# Engineering a nanobody against a Sphingomonas YCII-related protein

The target is a YCII-related domain-containing protein from an unclassified Sphingomonas, possibly represented here by a single domain.

Target sequence: MRNYFCKYIPPRPDFMDTLTAEEAGLLMDQRAWQSDLFSRNVIVACGPVLDPTGSYGMAIYSIPESHDIAAITVLDPMVQAKIGHYEHFPLLELTACSGSHAAI

Starting nanobody: QVQLQESGGGLVQAGGSLRLSCAASGSIAGAYLMGWYRQAPGKQREFVAISLLGKTKEAGSVKGRFTISRDNAKNTVYLQMNSLEPEDTAVYYCNVLLRPILYWGQGTQVTVSA

Predicted structure:
């Protein structure tokens, strides 16, 4: 298994404050897609990052070393609609508190 | 597990109004994202409305006619549907993000007759 830090970068810094109706629907579709990946242990942590210079979505993926991370993130409904893009960074090491995100 | 149950659907004439309810079996007070989708026969499921961090957006086809809201005390999400048109005929689904899981209801039928 290899871990990746992945950023979904919206098309503009104020994306969440300036959503169009189409973009709002795609945002929900993206969350549904991510929720499925989380339930399958493909995403092991995720959340929106509130960066004052431009918010983005982060997720940590855990996938077999034979798999291509870009082949997974291309399936994001936002990317399919050509809205925003991903950056992928392999993790040298992943350390997390046992059970902290799984508690309650 | 949270379960979502929609109600308030039914048959209504064009120009009429309905209020859909989506009752959660647990607290939704911590949810910052919720929405409504619909699916007409032979069509793909389509976005209707979203509430994100207290801000709402509606699909262009329903803007000005449909309003999403919630009542945390009743653990319920609502969709107020006004000026209904035959094209609004569909099964309506609610969803609520209770991290990390996006929960879906089972749907309620809305039929708008000419």
């Amino acid at each position: 298994m290899r871990n990746y830090f992945c950023k979904y970068i919206p098309p503009r810094p104020d994306f969440m404050d300036t959503l169009t109706a189409e973009e709002a629907g795609l945002l929900m579709d993206q969350r549904a897609w991510q929720s499925d990946l989380f339930s399958r242990n493909v995403i092991v942590a995720c959340g929106p990052v509130l960066d004052p210079t431009g918010s983005y979505g982060m997720a940590i993926y855990s996938i077999p070393e034979s798999h291509d991370i870009a082949a997974i993130t291309v399936l994001d409904p936002m990317v399919q609609a050509k809205i925003g893009h991903y950056e992928h960074f392999p993790l040298l090491e992943l350390t997390a508190c046992s059970g902290s995100h799984a508690a309650i | 597990q949270v379960q979502l149950q929609e109600s308030g659907g039914g048959l209504v004439q064009a120009g009429g109004s309905l209020r859909l309810s989506c009752a959660a079996s647990g607290s939704i007070a911590g949810a910052y994202l919720m929405g409504w989708y619909r699916q007409a026969p032979g069509k793909q499921r389509e976005f209707v409305a979203i509430s994100l961090l207290g801000k709402t957006k509606e699909a262009g086809s329903v803007k000005g006619r449909f309003t999403i809201s919630r009542d945390n005390a009743k653990n319920t999400v609502y969709l107020q549907m006004n000026s209904l048109e035959p094209e609004d005929t569909a099964v309506y689904y609610c969803n609520v993000l209770l991290r990390p899981i996006l929960y879906w209801g089972q749907g309620t039928q809305v039929t708008v007759s000419a």

The site is mostly helical, spanning target M16 to S39, with C46, P48 and L50 alongside. Residues are numbered sequentially along each chain, without an antibody numbering scheme. All structures and outcomes here are model predictions, untested by experiment.

Each variant mutates the template, meaning the best nanobody so far, and is compared with it. The starting nanobody has no reliably predicted binding position.

## 1. L97Q

This mutation makes a CDR3 leucine, whose contacts are unknown, polar. It is predicted to be tolerated, but the binding position stays uncertain and the template is kept.

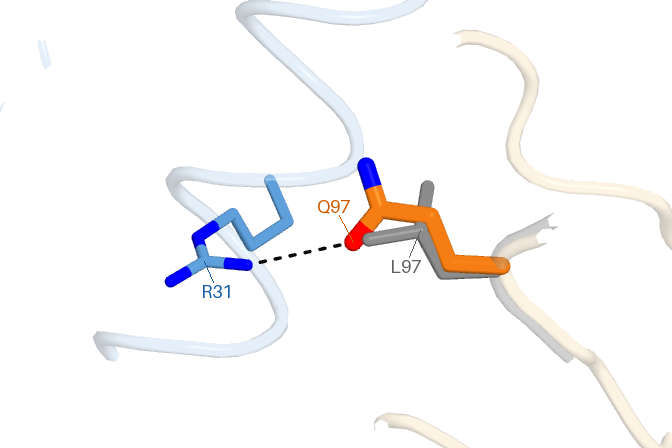
L97Q near target R31, with the old side chain gray, the new one orange and target residues blue. The close-ups each come from a single predicted structure, whose polar contacts are dashed; the text follows the consensus of the predictions, so the two can differ.

## 2. N95E

N95, also without known contacts, becomes acidic. The variant is predicted to bind worse and is dropped. No dependable structure explains why.

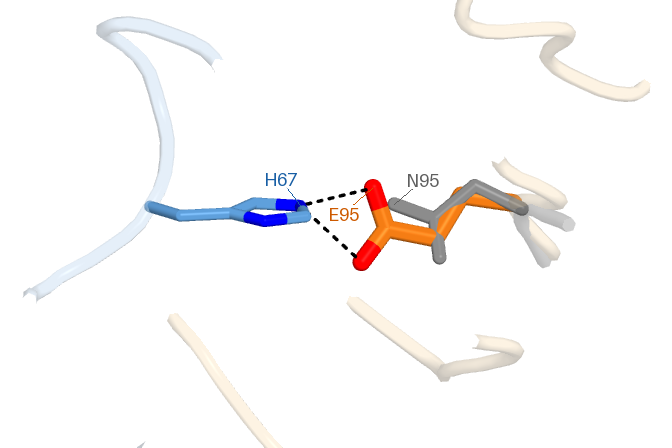
N95E near target H67, with the old binder overlaid on the new pose.

## 3. A59P/L97A

Proline enters CDR2 and L97 is shortened, both at positions with unknown contacts. Predicted binding is about unchanged, the placement remains unresolved, and neither mutation is kept.

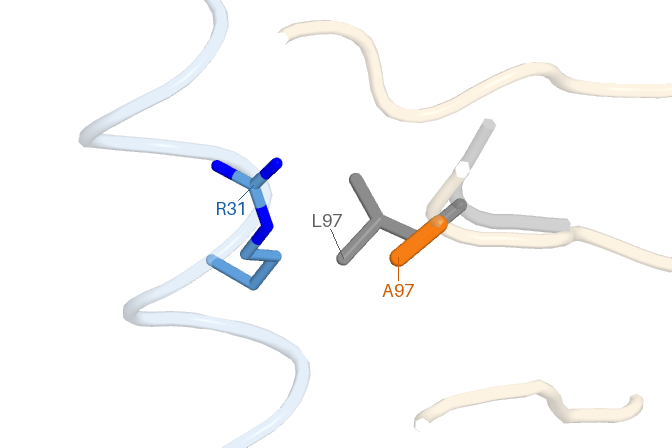
L97A beside target R31.

## 4. N95S/I101L

Two CDR3 residues without established partners change, one shrinking and the other moving its branch point. The pair is predicted to be advantageous and becomes the template. The nanobody now docks, with S95 grazing target M28 and L101 grazing target S35 and F38. Such light contacts do not reveal which mutation helps.

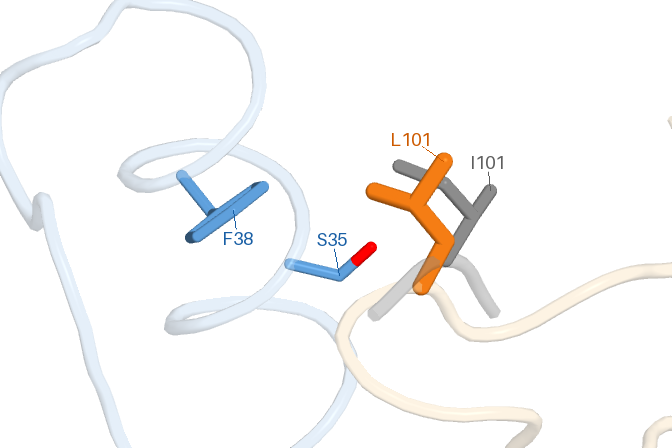
I101L with target S35 and F38.

## 5. L33R/P100F

In the template, L33 of CDR1 lies against target M28 and R31, and P100 against target F38. Enlarging both is predicted to be severely damaging, and the variant is discarded. Reliable docking is lost, perhaps because arginine repels target R31 or phenylalanine crowds target F38.

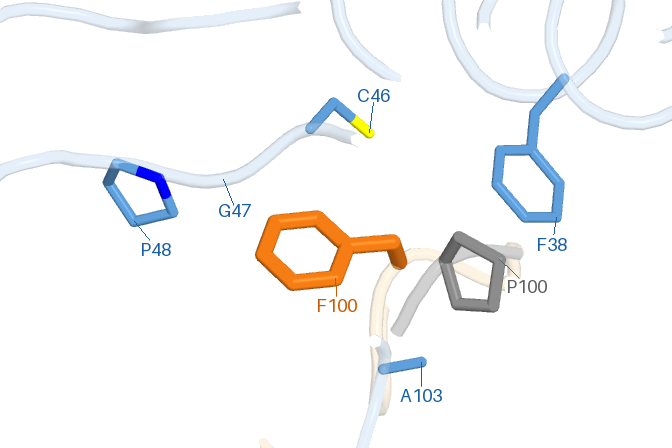
P100F overlaid on the earlier design's pose, with target F38, C46, G47, P48 and A103.

## 6. P100G

Glycine replaces the proline that rests on target F38. This variant is predicted to bind far better and becomes the template. G100 only brushes target S35 and F38, but L101 now packs against target F38 and S39, and binder K57 gains target A21. Removing the rigid ring probably lets CDR3 settle, trading one residue's contact for a better fit of its neighbour.

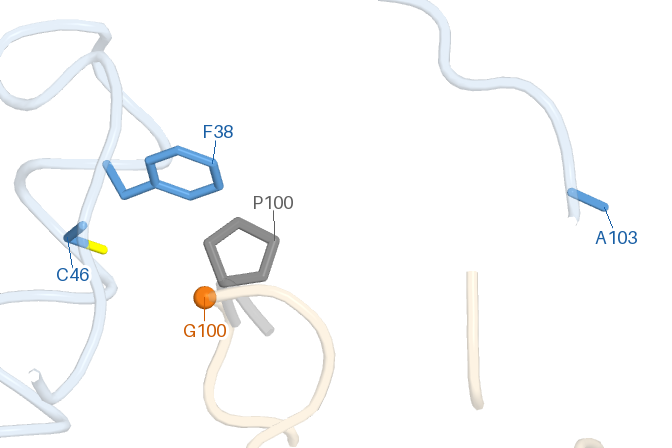
P100G with target F38, C46 and A103.

## 7. Y32Q/L52R/L53I/L97Y

Binder Y32 covers target P48, L52 packs against target M16 and L27, L53 skims target M16, and L97 meets target R31. Replacing all four is predicted to be strongly damaging, so the template stands.

Y97 keeps its partner, but Q32 scarcely reaches target P48 and I53 has no steady contact. R52 hydrogen-bonds to the backbone of target M16 while leaving target L27, and the salt bridge from binder K55 to target D17 disappears. One new hydrogen bond apparently cannot repay these losses.

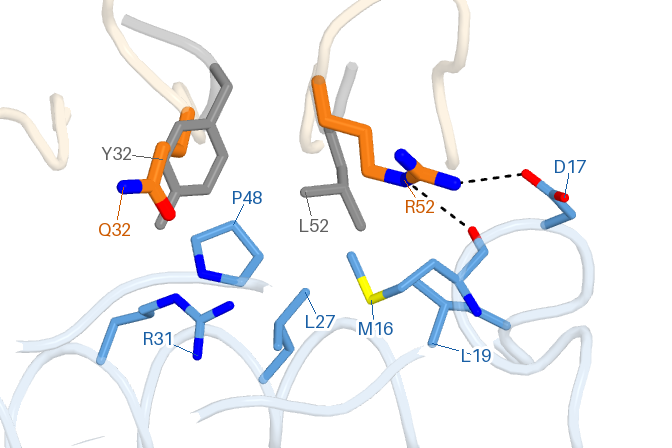
L52R and Y32Q with target M16, D17, L19, L27, R31 and P48.

## 8. L52I/K57V/R99K/L101S

Besides L52, this variant alters K57, which hydrogen-bonds to the backbone of target L19 and lies along target T20, A21 and A24. R99 grazes target F38, and L101 packs on target F38 and S39.

Predicted binding is worse, and the variant is rejected. I52 and K99 preserve their contacts, but V57 cannot make the hydrogen bond and S101 retains only faint contact. These two shortened side chains are plausible causes, though neither is isolated.

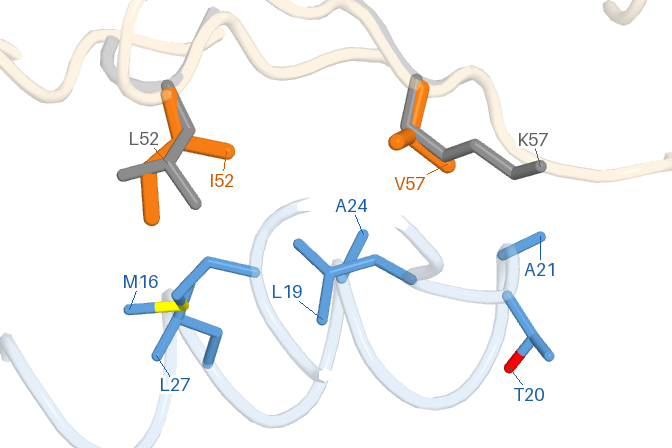
K57V and L52I with target M16, L19, T20, A21, A24 and L27.

## 9. L33F/L52I

L33, against target M28 and R31, becomes aromatic, while L52, against target M16 and L27, becomes its isomer. The pair is predicted to bind worse and is not kept. F33 adds target L27 and I52 keeps both partners, but a hydrogen bond from binder Y37 to target D29 is lost, which may outweigh the extra packing.

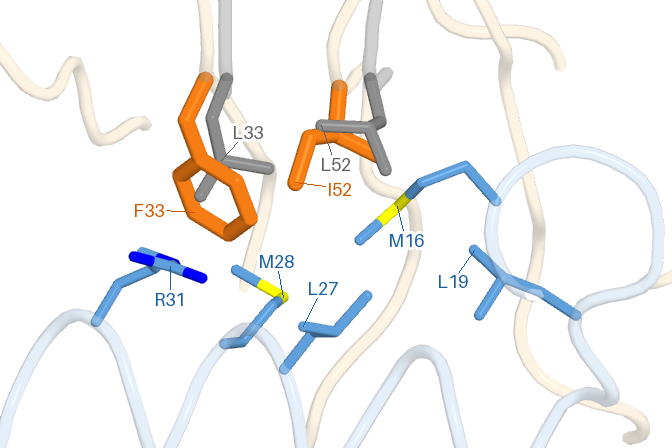
L33F and L52I with target M16, L19, L27, M28 and R31.

## 10. L33F

Here only the leucine on target M28 and R31 changes. The mutation is predicted to be tolerated, leaving the template in place. The ring again reaches target L27, without evident benefit. The preceding loss therefore seems to involve L52I, alone or combined with F33.

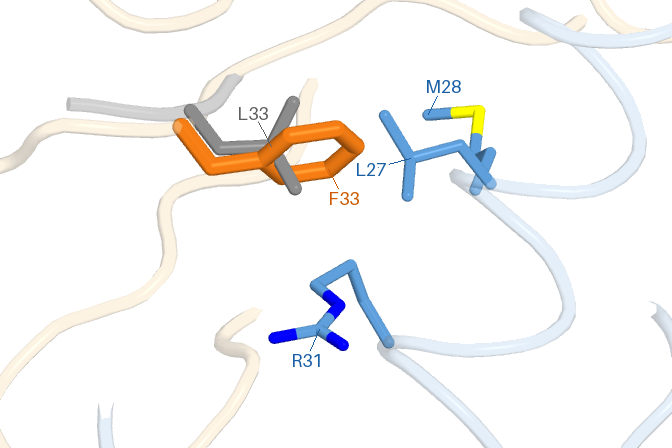
L33F with target L27, M28 and R31.

## 11. L33F/L52I/S95N/L97M

The same pair is joined by mutations at S95, which grazes target M28, and L97, which packs on target R31. The combination is predicted to bind better, and all four enter the template.

F33, I52 and N95 keep their predecessors' contacts, while M97 extends to target S35. Binder F47, I50 and L53 gain packing on target A21, L27 and M16, respectively. Flexible methionine may help the whole face seat, although its effect cannot be separated from that of S95N. A pair that is unfavorable alone can thus belong to a favorable combination.

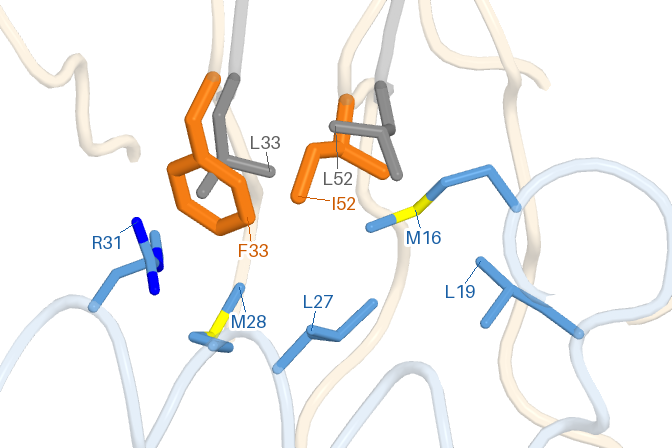
L52I and L33F with target M16, L19, L27, M28 and R31.

## 12. A59G

Binder A59 makes only marginal contact with target A21. Removing its methyl group is predicted to be tolerated but is not adopted. G59 remains peripheral, and binder F47 loses its packing on target A21 at little apparent cost.

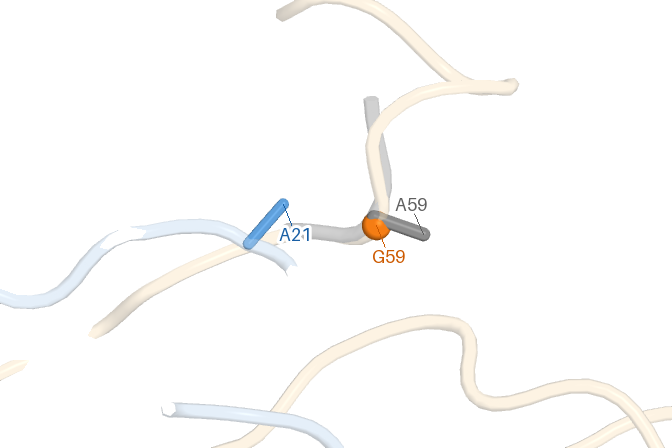
A59G beside target A21.

## 13. L53E/A59L/G100N/L101Y

L53 occupies a hydrophobic patch of target M16, P48 and L50. A59 skims target A21, G100 skims target S35, F38 and C46, and L101 packs on target F38 and S39. With all four replaced, the variant is predicted to bind far worse and is discarded.

N100 adds hydrogen bonds to target R31 and S35, and Y101 keeps its partners. However, E53 largely leaves its patch, L59 finds no steady partner, and binder I50, K55 and K57 each lose packing. A charge beside nonpolar residues, or bulk at position 100, may unseat CDR2.

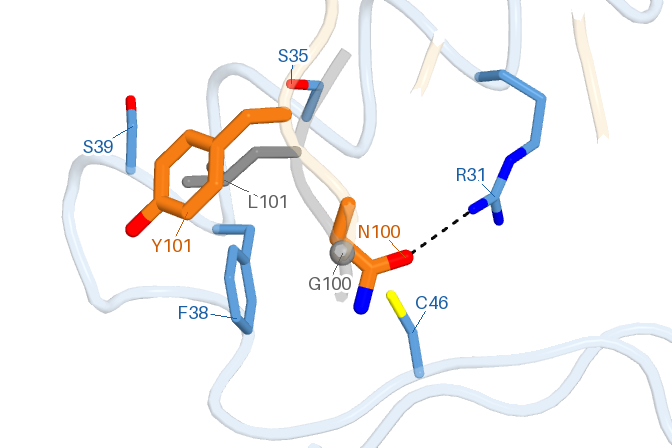
G100N and L101Y with target R31, S35, F38, S39 and C46.

## 14. Y32E/F33V

Y32 hydrogen-bonds to target R31 and covers target P48, while F33 packs on target M28 and R31. Removing both rings is predicted to be highly damaging, and the template stays. The nanobody no longer docks reliably, suggesting that CDR1 needs broad packing that a possible charge pair with target R31 cannot replace.

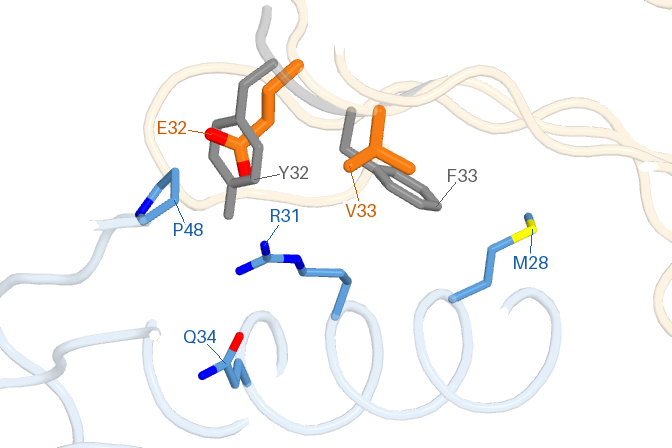
Y32E and F33V with target M28, R31, Q34 and P48.

## 15. F33L/G100A

F33, on target M28 and R31, reverts to leucine, and the lightly contacting G100 gains a methyl group. Predicted binding is far worse, so neither is retained.

L33 keeps both partners, and A100 packs on target F38 and makes a backbone hydrogen bond to target S35. Yet binder F47, I50 and L53 all lose contacts. Since leucine and phenylalanine were interchangeable in an earlier template, G100A is the likelier cause.

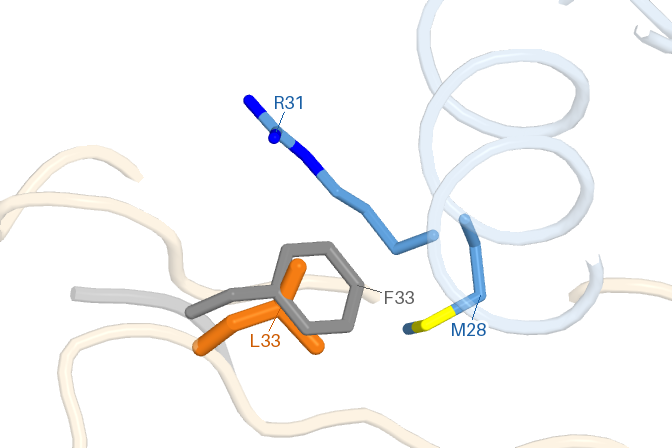
F33L with target M28 and R31.

## 16. L102I

Binder L102 packs on target R31 and A32 and makes a backbone hydrogen bond to target S35. Isoleucine here is predicted to be damaging and is rejected. The hydrogen bond survives, but packing shifts to target S35, and binder L53 leaves target M16. Branching nearer the backbone probably fits this surface less well.

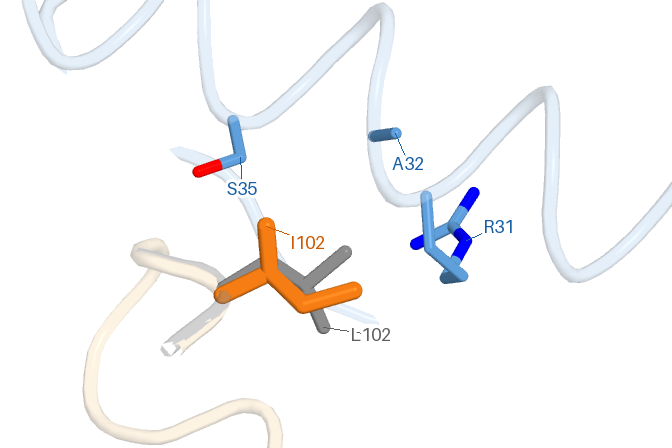
L102I with target R31, A32 and S35.

## 17. K57T/L101I

K57 bonds to the backbone of target L19 and packs along target L19 to A21 and A24, while L101 rests on target F38 and S39. This variant is predicted to bind far worse and is dropped. I101 keeps both partners, but T57 retains only target A24, and binder I50, L53 and K55 lose packing. As with valine, lost reach at position 57 is a likely contributor.

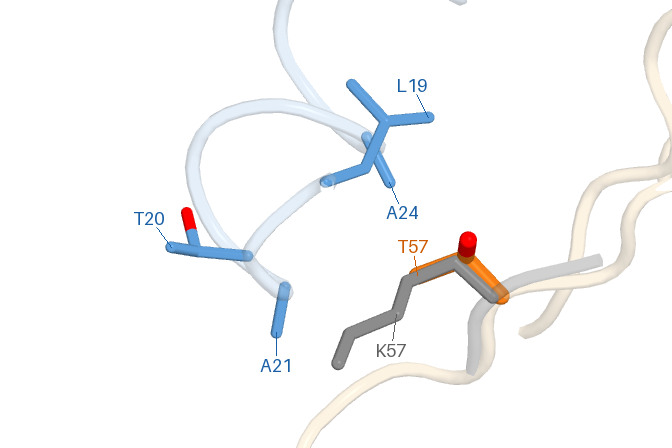
K57T with target L19, T20, A21 and A24.

## What the target wants from a binder

Variant 11 is the best overall, with a confidently modelled interface and far better predicted binding than the start. Its net mutations are L33F/L52I/L97M/P100G/I101L.

Final nanobody: QVQLQESGGGLVQAGGSLRLSCAASGSIAGAYFMGWYRQAPGKQREFVAISILGKTKEAGSVKGRFTISRDNAKNTVYLQMNSLEPEDTAVYYCNVMLRGLLYWGQGTQVTVSA

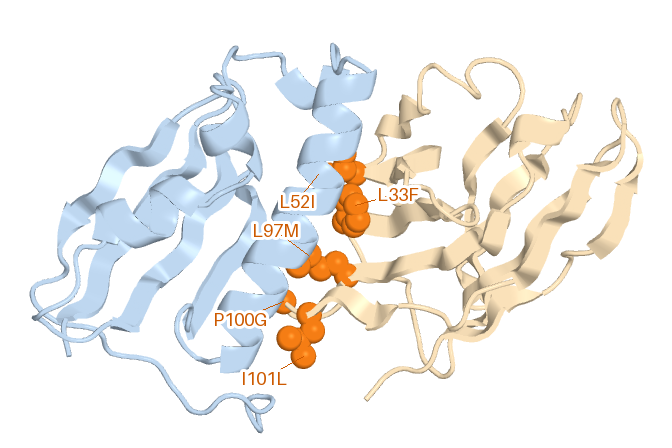
The final complex, with the target pale blue, the binder pale orange and side chains that differ from the start as orange spheres.

The predictions favor broad hydrophobic packing, with a few polar anchors. In CDR1, they favor tyrosine at 32 against target R31 and P48, and phenylalanine or leucine at 33 against target M28 and R31. Framework F47 and CDR2 I50, I52 and L53 cover the nonpolar surface around target M16, A24, L27, M28 and P48. Two long lysines secure the edge, K55 pairing with target D17 and K57 reaching the backbone of target L19.

In CDR3, the predictions favor glycine at 100, the clearest single gain, followed by leucine at 101 for target F38 and S39 and leucine at 102 for target R31 and A32. Methionine at 97 spans target R31 and S35.

They disfavor isoleucine at 102 and, mostly on evidence from combined mutations, any side chain at 100, short residues at 57, and charges at 32, 33, 52 or 53. Extra local contacts are a poor trade when the rest of the interface loosens.